Target, the HicB family antitoxin of a type II toxin-antitoxin system from Hyphomicrobiales: MIAMPHVYALVHEERGSFGISFPDFPGCISGGHTLDEAIRRGAKALNFHVAGMVEGGERLPTLRSLDELRADAEFVESLDGGDLALVKFGIPDRCRG

Starting design, a 63-residue minibinder: MPELEFDIPLPNPDRPPTRREIRRIYHNLAFPVIAEQDAEGAAVELERRGGRLRARVRPYPRQ

Computed backbone of the complex, before any changes:
């Protein structure tokens, strides 16, 4: 294990449950019945997503600061009444790429 | 695990989908797969093809 960085996630309530998504990892989706569950499962989902990227030889994206995200009009639109969360995840210590 | 594929109409074929529309598509496609597979989450890839979207959904297994 080399690092446990943090990345910003968006949490939206959808039909009585919570969905979580990651602006810097588009398409990585999870959720849960509570905010806490969505965050917890989101972190696990992101760990899988990142491990797959590393095994596939992909470079990880820049993990943007809040200021950098706020400068992105697409992020501002995506916020759309949702909650911002800071999520800790793991990067494997091996790279194939 | 096998990827699931979907071919769905754009919410409005006359313009690119908004970020809200994309979020709803992600959740509508991912949540049933996550529940059915008892997964941690899912990777969703969207490709716009004219007035339609091709979606690929890959669940992340529980450990």
């Amino acid at each position: 294990m080399i690092a446990m960085p943090h990345v910003y996630a968006l949490v939206h309530e959808e039909r009585g449950s919570f969905g979580i998504s990651f602006p810097d990892f588009p398409g990585c989706i999870s959720g849960g019945h509570t905010l806490d569950e969505a965050i917890r499962r989101g972190a696990k989902a992101l760990n899988f997503h990142v491990a797959g990227m590393v095994e596939g030889g992909e470079r990880l994206p820049t993990l943007r600061s809040l200021d950098e995200l706020r400068a992105d009009a697409e992020f501002v639109e995506s916020l759309d009444g949702g909650d911002l969360a800071l999520v800790k995840f793991g990067i494997p210590d091996r790279c194939r790429g | 695990m096998p990827e699931l594929e979907f071919d769905i109409p754009l919410p409005n074929p006359d313009r690119p989908p908004t970020r809200r529309e994309i979020r709803r598509i992600y959740h509508n496609l991912a949540f049933p797969v996550i529940a059915e597979q008892d997964a941690e989450g899912a990777a969703v890839e969207l490709e716009r093809r004219g007035g339609r979207l091709r979606a690929r959904v890959r669940p992340y297994p529980r450990q």

Binder strand 2 pairs with the target's backbone along G27 to S30. Binder helix 1 rests against target G19 and I29, with its arginines facing the acidic target residues E14, E74, E77 and D80. Binder Y60, on strand 3, and the tail after it meet the target helix carrying A45, F48 and H49.

No binding is measured here; all structures and effects are computed predictions. Each change is made to the template, the best binder so far.

## Trial 1: A43→V

A43→V, applied to this binder, yields a far looser predicted binder of the target. A43, on strand 2, only grazes target G27 and H49, and with valine the binder has no reliable placement. A side chain that branches beside the backbone may crowd the paired strands.

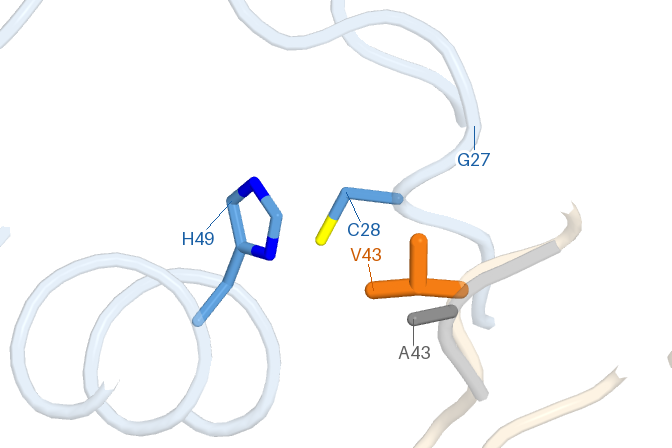
A43→V, with the old side chain in gray, the new one in orange and target G27, C28 and H49 in blue. Throughout, dashed lines are the polar contacts of just the one model drawn; a bond that most other predictions lack is treated as absent in the text.

## Trial 2: R23→H

Predicted affinity for the target after R23→H: reduced. From helix 1, R23 lies against target H12 and forms salt bridges with target E14 and D80. Histidine trades these for a hydrogen bond to target S21. Shorter and mostly neutral, it probably serves this acidic patch poorly.

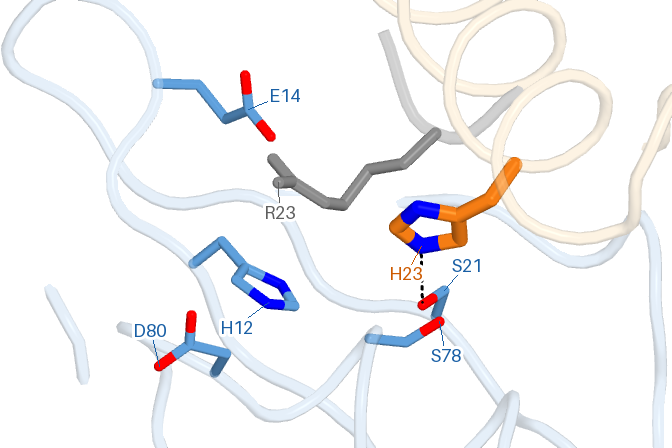
R23→H with target H12, E14, S21 and D80.

## Trial 3: F31→V

Once F31→V is in the sequence, affinity is expected to be much lower. F31, on helix 1, covers target G19, where the lack of a side chain leaves room for a ring. The valine variant has no dependable bound structure, perhaps because valine is too short to fill that space.

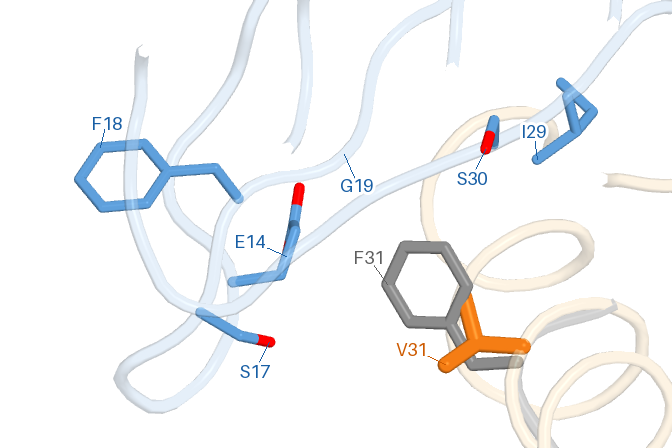
F31→V, with the variant laid onto the earlier design's pose, near target F18, G19, I29 and S30.

## Trial 4: R24→E

R24→E yields a looser predicted binder. This helix 1 position goes from a salt bridge with target E14 to a negative charge beside it. Binder R19, R23 and H27 also lose contacts with target E77, D80 and G19, respectively, suggesting that repulsion unsettles the helix more widely.

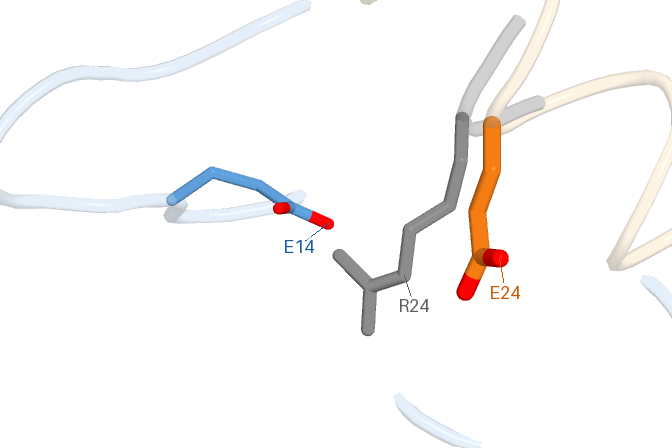
R24→E with target E14.

## Trial 5: R23→S

Computed affinity after R23→S: reduced. Serine gives up the arginine's contacts with target H12, E14 and D80 and finds no lasting partner. New packing between binder F31 and target E14 does not compensate. As with histidine, the likely cost is lost reach and positive charge.

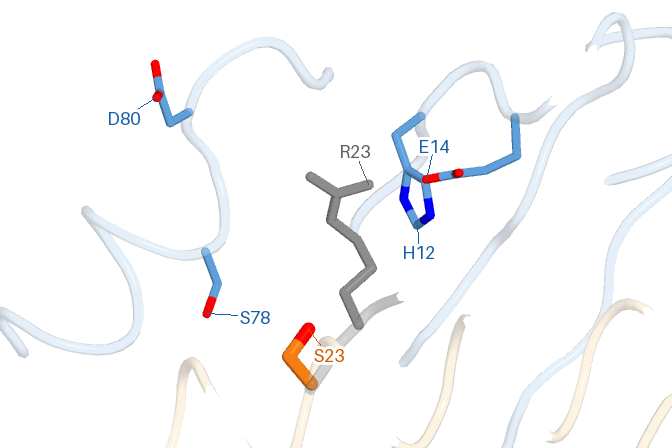
R23→S with target H12, E14, S78 and D80.

## Trial 6: V44→G

With V44→G in the sequence, affinity is predicted to be much lower. V44, on strand 2, makes a backbone hydrogen bond to the backbone of target G27. Glycine could form the same bond, yet the variant cannot be placed with confidence. Its flexibility probably undermines the strand shape that valine favors.

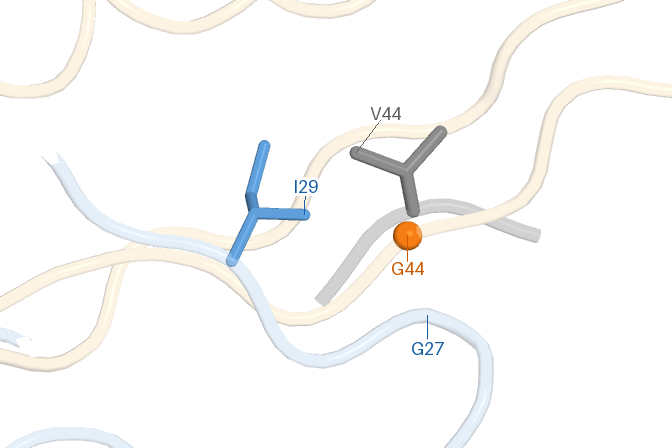
V44→G with target G27 and I29.

## Trial 7: E40→D

E40→D, applied to this binder, yields a tighter predicted binder. At this strand 2 position, both residues make a backbone hydrogen bond to target S30 and lie against target K44, so the contacts do not explain the gain. The shorter acid may have less freedom to lose on binding. D40 joins the template.

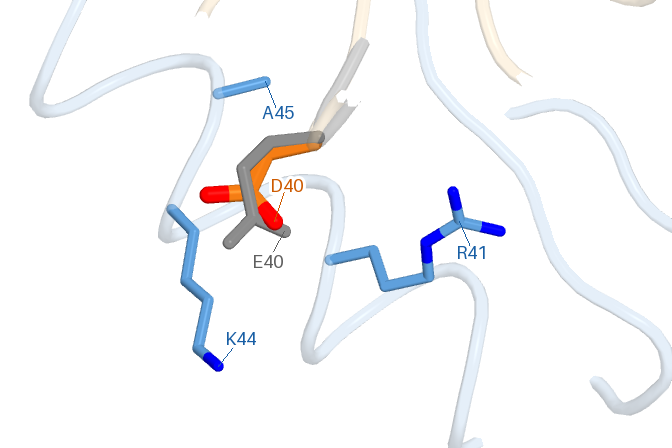
E40→D with target R41, K44 and A45.

## Trial 8: Y60→L

Modelled affinity after Y60→L: reduced. Y60 reaches from strand 3 to target C28, A45, F48 and H49, and hydrogen bonds to that histidine. Leucine retains the packing against the target helix but loses C28 and the hydrogen bond. Although binder D40 gains contact with target A45, leucine seems only a partial substitute for the ring and its hydroxyl.

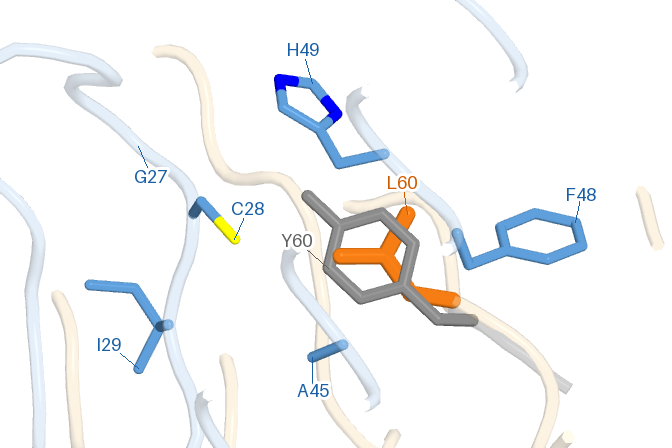
Y60→L with target C28, A45, F48 and H49.

## Trial 9: Y60→I

Once Y60→I is in place, expected affinity is much lower. Isoleucine keeps target A45 and F48 but loses both C28 and H49. Binder Q63 gains target K44, while binder R19 and R23 lose contacts with target E77 and D80. Branching closer to the backbone than leucine may leave the far end of this site unfilled.

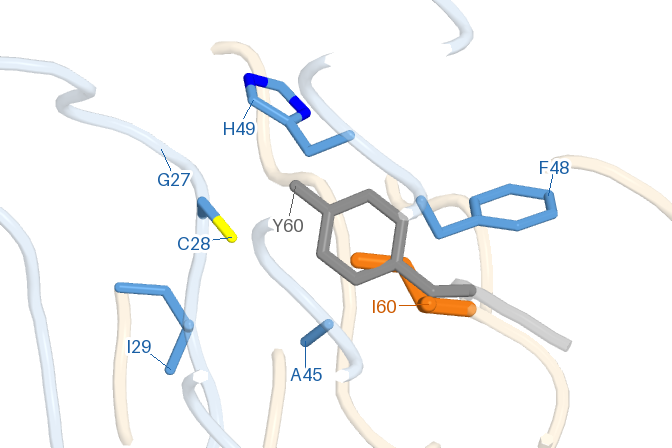
Y60→I with target C28, A45, F48 and H49.

## Trial 10: Y60→V

Y60→V yields a far looser predicted binder. Like isoleucine, valine reaches only target A45 and F48. Binder F31 picks up target E14, but binder R23 loses its salt bridges to target E14 and D80. Both β-branched residues thus alter distant contacts, hinting that Y60 helps seat the whole binder.

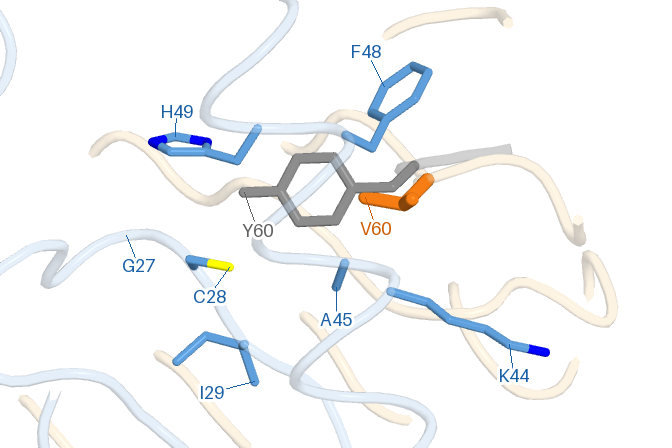
Y60→V with target C28, A45, F48 and H49.

## Trial 11: F31→Q

Predicted affinity after F31→Q: reduced. Glutamine exchanges the ring's packing over target G19 for a hydrogen bond to the backbone of target S30. It still reaches the target, which may explain a milder loss than valine's, but a polar contact appears to be worth less here than a flat nonpolar face.

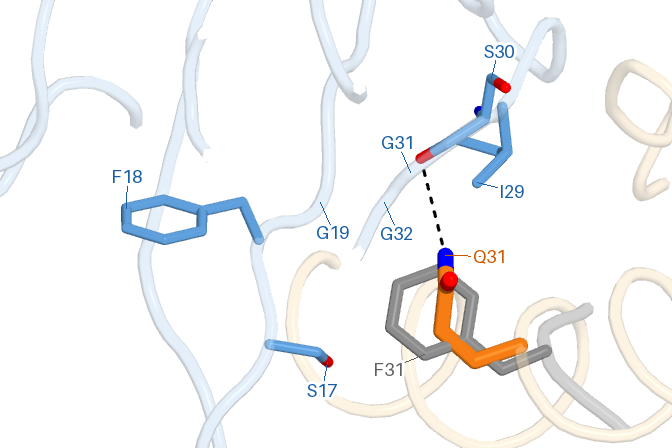
F31→Q with target G19, I29 and S30.

## Trial 12: A43→R

Once A43→R is in the sequence, affinity is expected to be lower. Where alanine just brushes target G27 and H49, arginine lies against H49, with no net benefit. It costs less than valine despite being larger, so size alone is not the explanation. A flexible chain may partly bend out of a cramped spot.

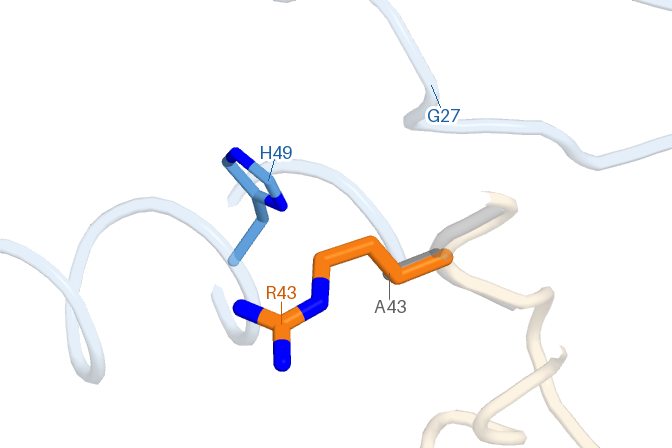
A43→R with target G27 and H49.

## Trial 13: Y60→R

Y60→R, applied to the template, yields a far looser predicted binder. The bound arrangement is too uncertain to assign new contacts. Tyrosine's site among target C28, A45, F48 and H49 is largely nonpolar, and burying a charge there is probably costly.

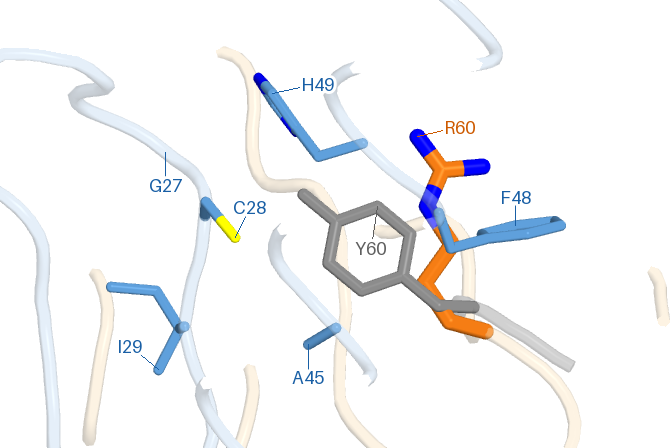
Y60→R with target C28, A45, F48 and H49.

## Trial 14: H27→F

Computed affinity after H27→F: improved. In the template, H27 on helix 1 hydrogen bonds to target E14 and rests on target G19. Phenylalanine gives up that bond but packs against target E14, G19 and I29. Wider nonpolar coverage, one helical turn from binder F31, seems to outweigh the polar contact. F27 joins D40 in the template.

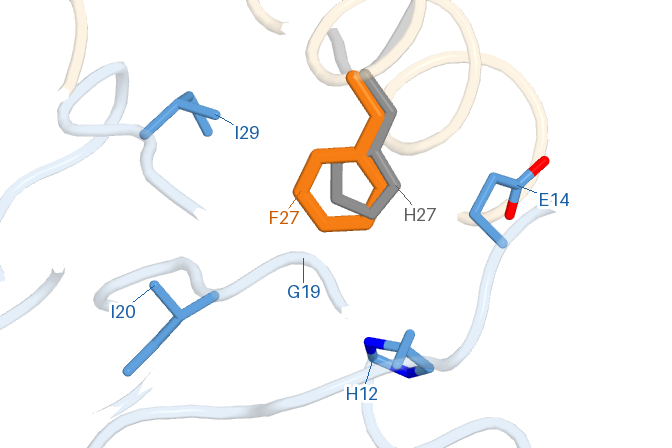
H27→F with target E14, G19 and I29.

## Trial 15: Q63→M

With Q63→M in the sequence, predicted affinity is lower. The template's C-terminal glutamine only skims target K44 and F48, whereas methionine settles against F48. That looks like a favorable nonpolar pairing, so the contacts leave the loss unexplained.

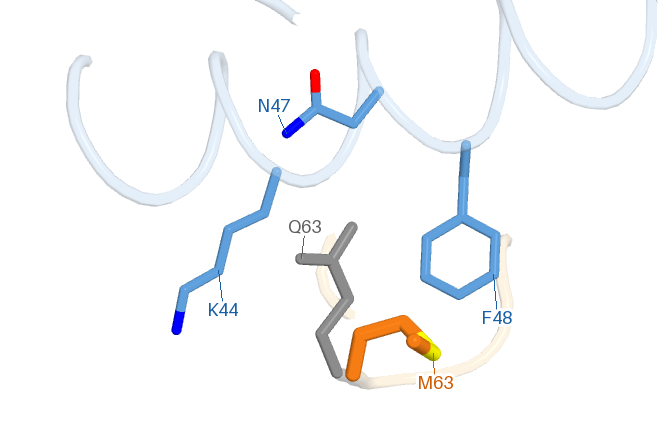
Q63→M with target K44, N47 and F48.

## Trial 16: R62→Y

R62→Y yields a binder predicted to be about equivalent to the template. R62, in the tail, holds a positive charge near target R41. Tyrosine removes it and lightly touches target H49 and G52, while binder D40 gains contact with target F48. The repulsion may be weak to begin with, or its relief offset. The template keeps R62.

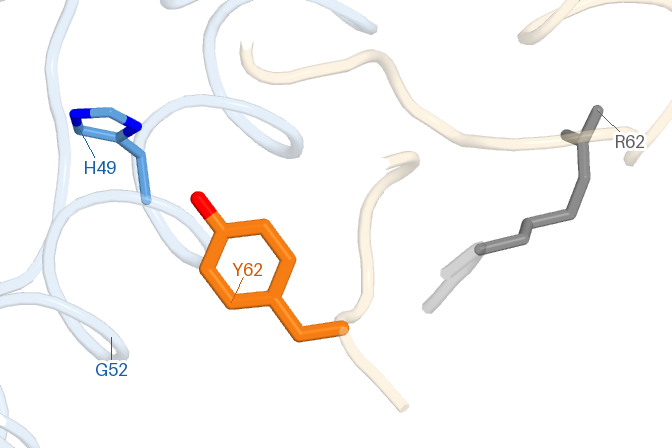
R62→Y, with the old binder laid onto the new pose, near target H49 and G52.

## Final design

The best design carries E40→D + H27→F. It is predicted to bind far better than the start, with a confidently modelled interface.

Its sequence: MPELEFDIPLPNPDRPPTRREIRRIYFNLAFPVIAEQDADGAAVELERRGGRLRARVRPYPRQ

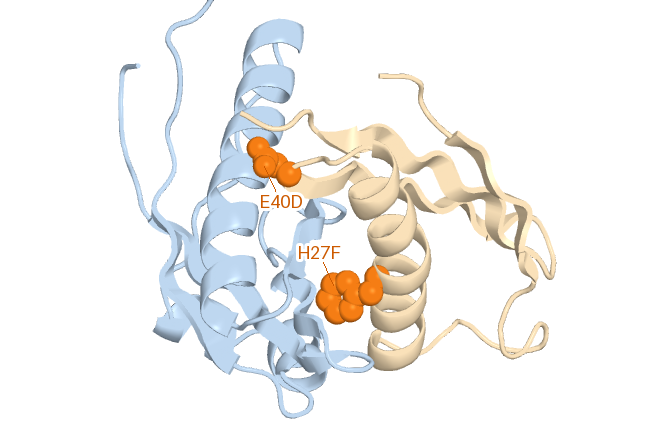
The final complex, with the target in pale blue, the binder in pale orange and the side chains from E40→D + H27→F as orange spheres.

## What this target wants

The predictions favor a binder that pairs a strand with target G27 to S30 and flanks it with aromatic rings. On that strand they prefer aspartate to glutamate at binder position 40, alanine to valine or arginine at 43, and valine to glycine at 44. Phenylalanines at binder positions 27 and 31 suit the surface around target G19 and I29. Tyrosine is the best residue tried at 60, where it spans target C28, A45 and F48 and hydrogen bonds to H49.

They also favor positive charge along helix 1. Binder R23 and R24 pair with target D80 and E14, and replacing either lowers predicted affinity. Binder R19 and R20 form salt bridges with target E74 and D80, though neither is tested.

The changes to avoid most, by these predictions, are valine at binder position 31 or 43, glycine at 44, and a β-branched residue or arginine at 60. An acid facing target E14 is also disfavored. In the binder's tail, tyrosine at 62 is tolerated without predicted gain, and glutamine is preferred to methionine at 63.